Designing a minibinder against the UPF0147 protein NTE_02015

A tryptophan, with its broad indole ring, stands out among the mostly polar and charged residues of a helical site on NTE_02015, a UPF0147 protein from Nitrososphaerota. The binder is a helical miniprotein of 80 residues. All structures and effects on binding described here come from computation, so they are plausible estimates and not measurements.

Target sequence: MTSSSSSSKKGQKEKENQERLARAVETLDTITKNNDVQKSIRNMIKEVLMALKDEKSGSMSVRAANAISLLDSATQSPQMQSHIRTMLWQVVSTLESIRE

Starting binder sequence: NIYRRQFERFLEGVEELAEAYERAGDEVAAEAIRAVRRYGEEAMREIGDGEGYREYRRLFREVRDEVLEIVEEAERRAQQ

Predicted complex (target, then binder):
């Protein structure tokens, strides 16, 4: 976890992944606060958020993979508004780019 | 095959998005998204029996990413 100056490529990739994770979390958090979104969907996204933030459960890429699985199930809901579904697709695409 | 059914539901979502752009008056985005949906349907039919999650996952990512590019282009046009 130390970011010494001699490991700039690996340190930059980790910073980029942390930024990707932060963007994904921010988008998901926005959806959970949107009362126009169905409560069951908001609750499931809260569960995804907890899984993404639980550093004990694994590395960023492992947590991202688990979140992707959960989100893929959610985006198949017929009750979801098109713009919310697109936001979740963007989140999944961002999470897929997190590679160790 | 559950993976085919899941992909079919995804394509229904893609069509709903095209309809949303059509209602908003962006026929370019709507038609582009529908072209990607048709590609996804044709590719799905070519996935053989007994093939599953890897083929459907690859196809899902491909179609999703093409749709997202169209969405990004539409957002750029709206900001001009």
């Amino acid at each position: 976890m130390t970011s010494s100056s001699s490991s700039s490529k690996k340190g930059q990739k980790e910073k980029e992944n942390q930024e990707r994770l932060a963007r994904a979390v921010e988008t998901l958090d926005t959806i959970t606060k949107n009362n126009d979104v169905q409560k069951s969907i908001r609750n499931m996204i809260k569960e995804v958020l907890m899984a993404l933030k639980d550093e004990k459960s694994g590395s960023m890429s492992v947590r991202a993979a688990n979140a992707i699985s959960l989100l893929d199930s959610a985006t198949q809901s017929p009750q979801m508004q098109s713009h919310i579904r697109t936001m979740l697709w963007q989140v999944v695409s961002t999470l897929e780019s997190i590679r160790e | 095959n559950i993976y085919r059914r899941q992909f079919e539901r995804f394509l229904e979502g893609v069509e709903e998005l095209a309809e949303a752009y059509e209602r908003a008056g962006d026929e370019v985005a709507a038609e582009a998204i529908r072209a990607v949906r048709r590609y996804g349907e044709e590719a799905m039919r070519e996935i053989g029996d007994g093939e599953g999650y890897r083929e459907y996952r690859r196809l899902f990512r491909e179609v999703r990413d093409e749709v997202l590019e169209i969405v990004e282009e539409a957002e750029r046009r709206a900001q001009q």

The starting binder meets the target with its first and third helices. From helix 1, Phe10 and Val14 rest on the tryptophan, target Trp89, while Gln6 lies against target Gln76 and Glu16 pairs with target Arg85. From helix 3, Arg61 and Arg64 form salt bridges to target Glu96, Leu68 packs against target Trp89 and Gln90, and Val71 against target Thr86. Substitutions are always in the binder. Each variant is built on and compared with the template, meaning the best design so far.

What does Q6L do in helix 1? Prediction: binding is weaker. Gln6 lies against target Gln76, but with leucine in its place the binder has no dependable modelled position. Trading a flexible polar side chain for a branched hydrocarbon may suit this polar neighbor poorly. The starting design remains the template.

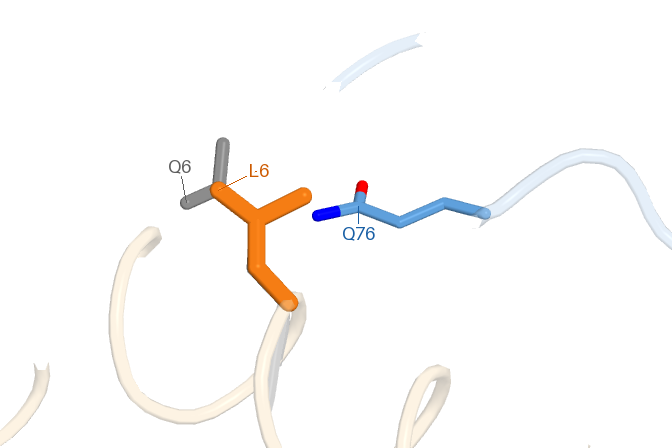
Q6L near target Gln76, with the variant laid onto the earlier design's pose, the old side chain in gray, the new one in orange and the target in blue. The close-ups each come from a single predicted structure, whose polar contacts are dashed; the discussion ignores those that don't recur across predictions.

How does R64A, in helix 3, affect the design? Prediction: the variant is expected to be a much weaker binder. Arg64 lies along target Trp89 and Ser93 and ends in a salt bridge to Glu96. Alanine offers neither the length nor the charge, and the pose becomes uncertain. Losing both packing and charge pairing is the likely cause, and Arg64 stays.

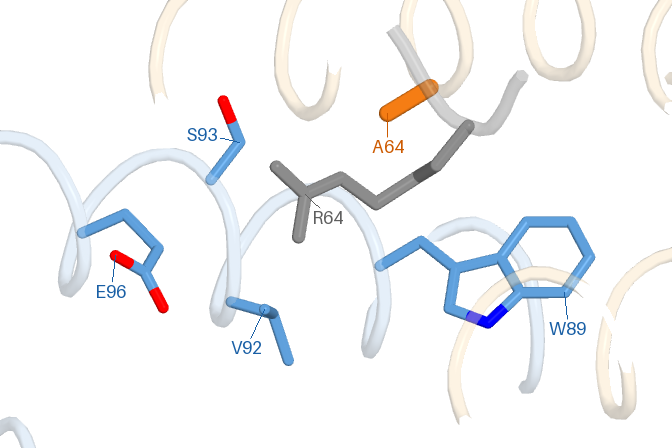
R64A with target Trp89, Val92, Ser93 and Glu96.

What happens when Q6D accompanies R64A? Prediction: binding is greatly reduced. The contacts of Gln6 with target Gln76, and of Arg64 with target Trp89, Ser93 and Glu96, give way to an unreliable pose. R64A alone already costs a great deal, so little can be learned about the short, acidic aspartate at position 6. Neither substitution is kept.

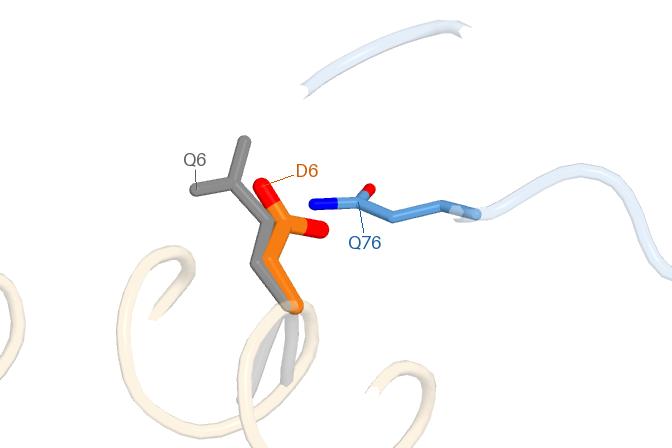
Q6D near target Gln76, with the variant laid onto the earlier design's pose.

What is the effect of R61K in helix 3? Prediction: the effect is strongly negative. Arg61 both packs against target Glu96 and forms a salt bridge with it, whereas the lysine variant cannot be placed with confidence. Since the positive charge is preserved, the difference probably lies in arginine's longer reach or its flat guanidinium group, which can engage both oxygens of a carboxylate. Arg61 is retained.

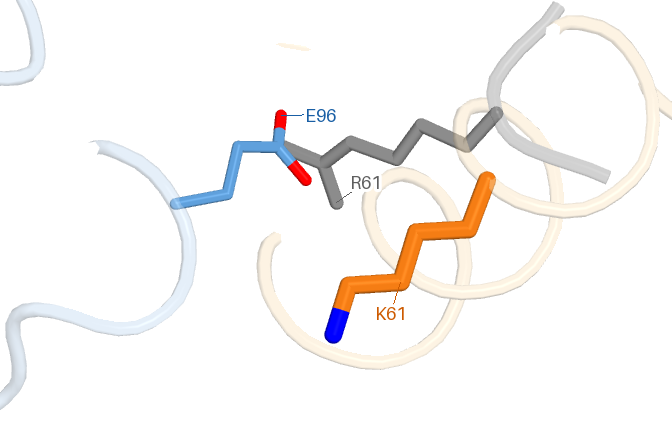
R61K with target Glu96.

How do R61A and V67D fare together in helix 3? Prediction: binding is much weaker. Alanine cannot form the salt bridge of Arg61 to target Glu96, and aspartate puts a charge where Val67 grazes target Trp89. No trustworthy pose emerges. The result agrees with a need for arginine at position 61, but the blame cannot be divided, and the template is unchanged.

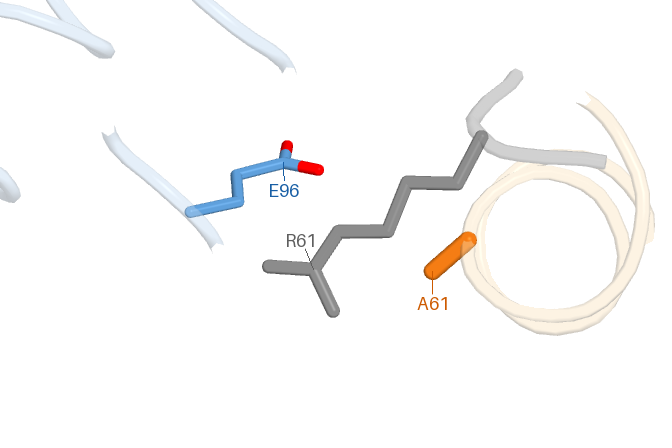
R61A near target Glu96, with the variant laid onto the earlier design's pose.

What follows from R34L in helix 2? Prediction: binding is greatly improved. Neither arginine nor leucine here keeps a contact with the target, so direct interactions do not explain the gain. Leucine might stabilize the binder's own helical packing, though that is conjecture. This variant becomes the template. In its model, binder Gln6 has a backbone hydrogen bond to target Gln76, and binder Arg9 packs against the same residue.

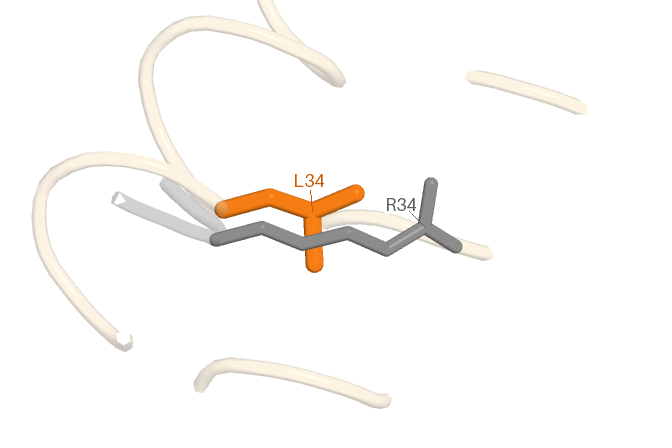
R34L, with no target residue close enough to be drawn.

What do Q6L and A20E do together in helix 1? Prediction: the variant is expected to be a weaker binder. Ala20 only brushes target Ser82, while the longer Glu20 packs against it and forms a hydrogen bond, a natural pairing of carboxylate and hydroxyl. Leu6 rests on target Gln76 without the backbone hydrogen bond, however, and binder Arg9 loses its packing there. The losses apparently outweigh the gain, and the pair is dropped.

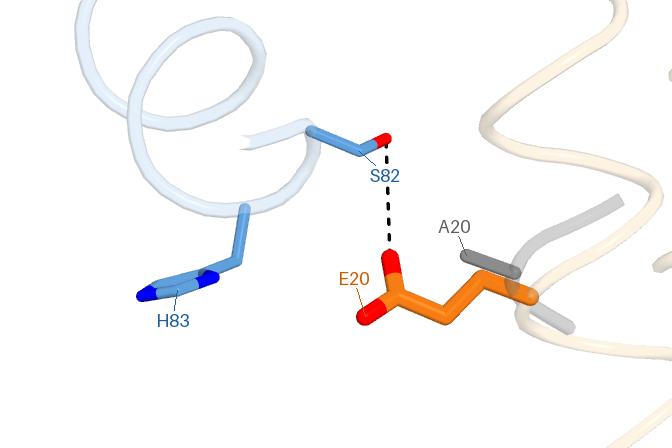
A20E with target Ser82 and His83.

How does Q6L by itself behave on this template? Prediction: binding is sharply reduced. Leu6 makes only glancing contact with target Gln76, and both the backbone hydrogen bond and the packing of binder Arg9 disappear. The penalty is larger than with A20E present, which suggests that Glu20 offsets some of the damage. The template keeps Gln6.

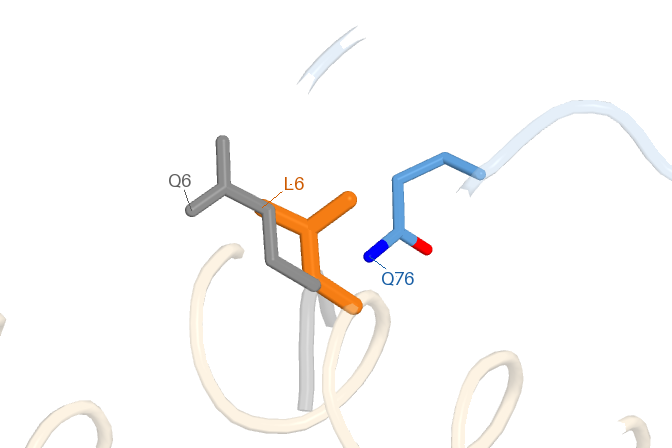
Q6L with target Gln76.

What comes of Q6K in helix 1 combined with E72A in helix 3? Prediction: the effect is positive. Lys6 preserves the backbone hydrogen bond to target Gln76, and binder position 72 has no lasting target contact as either glutamate or alanine. The contacts therefore leave the gain unexplained. Both substitutions make the binder's net charge more positive, and alanine favors helices, but neither can be credited alone. Both join R34L in the new template.

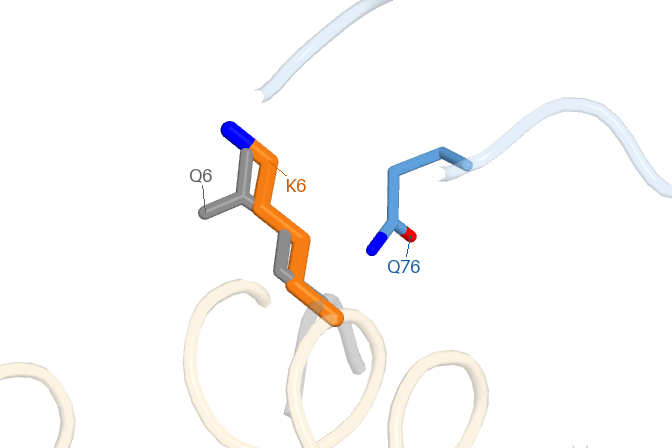
Q6K with target Gln76.

What difference does K6M make? Prediction: binding is essentially unchanged. Methionine keeps the backbone hydrogen bond to target Gln76 that lysine has. It is long, flexible and uncharged, so position 6 seems to need neither a positive charge nor a polar tip, and hydrophobicity alone cannot explain the results with leucine. Lys6 stays in the template.

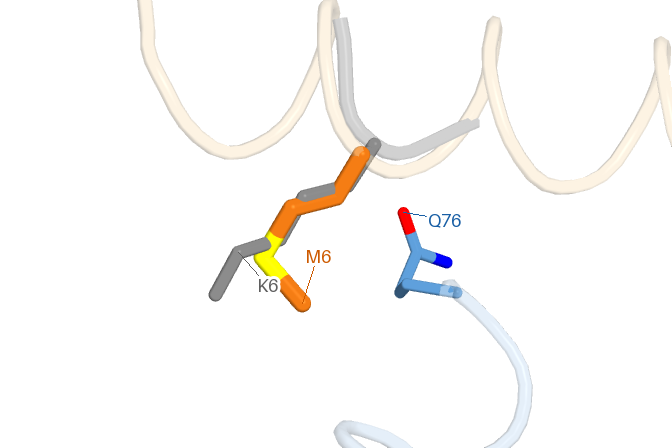
K6M with target Gln76.

How does the design respond to K6L with R9G, both in helix 1? Prediction: binding is far weaker. In the template, Lys6 has its backbone hydrogen bond to target Gln76, and Arg9 both packs against that residue and hydrogen bonds to it. The variant has no well-defined pose. Glycine removes the arginine side chain and may loosen the helix, but its share of the loss is unknown. Both substitutions are set aside.

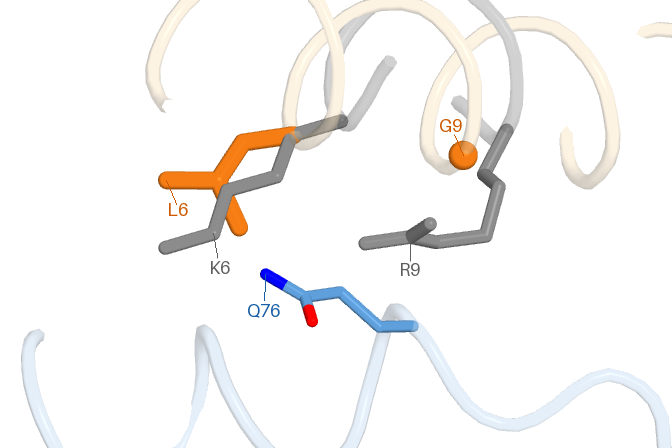
K6L and R9G with target Gln76.

And what does K6L do alone? Prediction: the effect is strongly negative. Leu6 packs against target Gln76, but the backbone hydrogen bond is gone, and the penalty arises even with Arg9 present. Glutamine, lysine and methionine are all unbranched at the gamma carbon, where leucine forks. That bulk near the backbone may keep helix 1 from seating well. The template is unchanged.

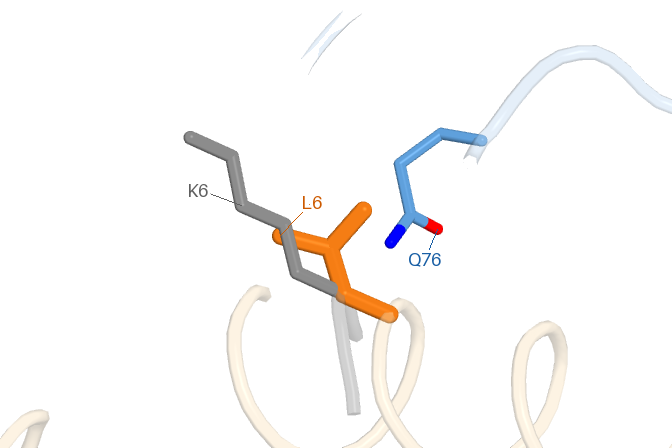
K6L with target Gln76.

What is the result of E19R in helix 1? Prediction: binding stays about the same. Neither residue makes a persistent contact with the target, which probably explains why even a reversal of charge matters so little. It also shows that adding positive charge is no general route to better predicted binding. Glu19 is retained.

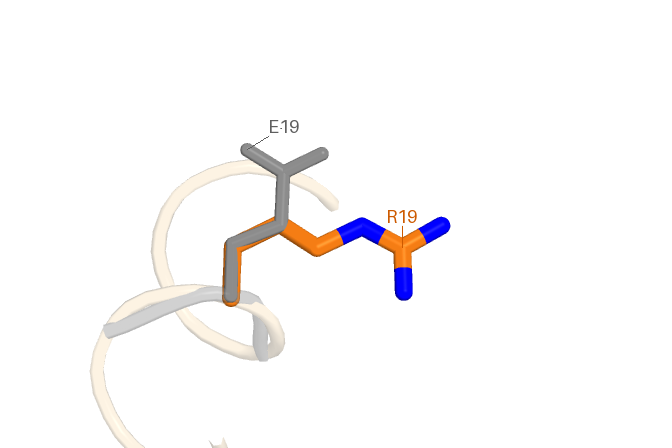
E19R, with no target residue close enough to be drawn.

What do I2R and G13H do together in helix 1? Prediction: the effect is roughly neutral. Position 2 has no stable target contact before or after. Gly13 only skims target Arg85 and Trp89, whereas the histidine ring packs against both. Meanwhile binder Lys6 loses its backbone hydrogen bond to target Gln76. Gain and loss may cancel, and that bond alone evidently does not decide the outcome. Neither substitution is adopted.

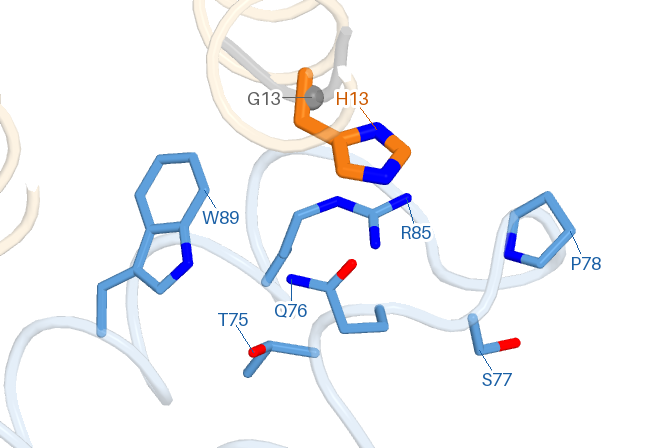
G13H with target Gln76, Arg85, Trp89 and neighboring residues.

How does G13H fare when paired with K6L? Prediction: the variant is expected to be a far weaker binder. The pose shifts, and Leu6 leaves target Gln76 for target Asp72 and Trp89. His13, replacing glycine's faint contacts, hydrogen bonds to target Ser82 and Trp89 and packs against Arg85 and Thr86. Binder Ile2 now reaches target Ile68, Ser69 and Asp72.

In exchange, binder Val14 and Arg64 lose their packing on target Trp89, and binder Arg61 its packing on target Glu96. The new contacts appear to be a poor replacement. K6L is very costly alone, making it the likelier cause, and the template stands.

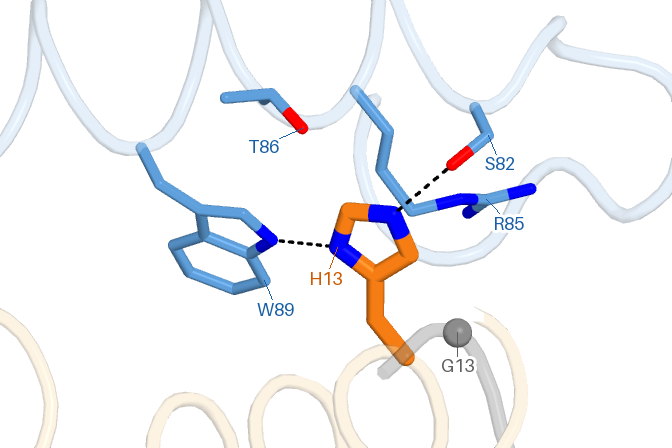
G13H with target Ser82, Arg85, Thr86 and Trp89.

What happens with G13H and E16I in helix 1? Prediction: binding is little changed. His13 again packs against target Arg85 and Trp89, which glycine hardly reaches. Isoleucine gives up the salt bridge from Glu16 to target Arg85 and just grazes target Ser82. That salt bridge seems dispensable, at least with histidine present. The pair is not carried forward.

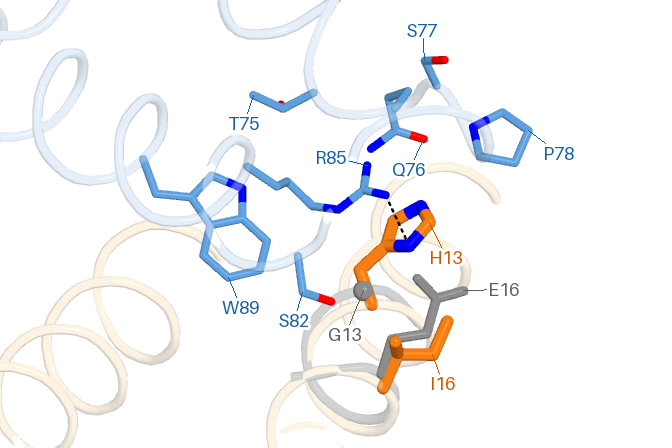
G13H and E16I with target Ser82, Arg85, Trp89 and neighboring residues.

What does G13H contribute on its own? Prediction: there is no appreciable change in binding. In place of glycine's marginal contacts, His13 packs against target Arg85 and Trp89 and hydrogen bonds to Arg85, but binder Val14 loses its packing on Trp89. The histidine may simply trade one interaction for another. The similar outcomes with I2R or E16I added suggest that those substitutions matter little here. Gly13 stays.

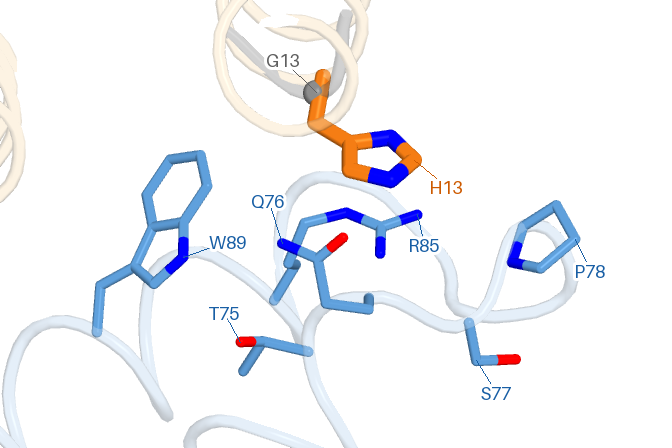
G13H with target Gln76, Arg85, Trp89 and neighboring residues.

The best design overall carries Q6K, R34L and E72A. Its interface is modelled with confidence, and it is expected to be a much stronger binder than the starting design.

Final binder sequence: NIYRRKFERFLEGVEELAEAYERAGDEVAAEAILAVRRYGEEAMREIGDGEGYREYRRLFREVRDEVLEIVAEAERRAQQ

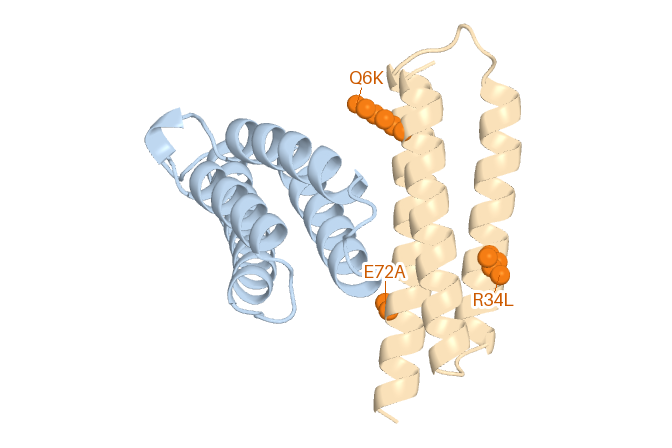
The whole final complex, with the target in pale blue, the binder in pale orange and the side chains that differ from the start as orange spheres.

For this target, the predictions favor a hydrophobic cover for Trp89 with polar contacts around it. Binder Phe10, Val14 and Leu68 supply that cover and Val71 rests on target Thr86, although none of them is tested by substitution. The clearest preference is for arginine at binder positions 61 and 64, both paired with target Glu96, with Arg64 also lying along Trp89 and Ser93. In the final model, binder Asp65 hydrogen bonds to target Ser93, and binder Arg57 forms salt bridges to target Asp72 and Glu96 while sitting near the like charge of target Arg99. These two positions are also untested.

Beside target Gln76, the predictions favor a long, flexible side chain at binder position 6, such as lysine, methionine or glutamine, with Arg9 alongside. Leucine is favored at position 34, away from the interface, and Ala72 is supported only in combination with Lys6. Positions 2, 13, 16 and 19 tolerate the substitutions tried without predicted gain. The changes to avoid, by these predictions, are leucine at position 6, alanine at 64, replacing Arg61 even with lysine, and combinations that pull the binder out of its packing on target Trp89 and Glu96.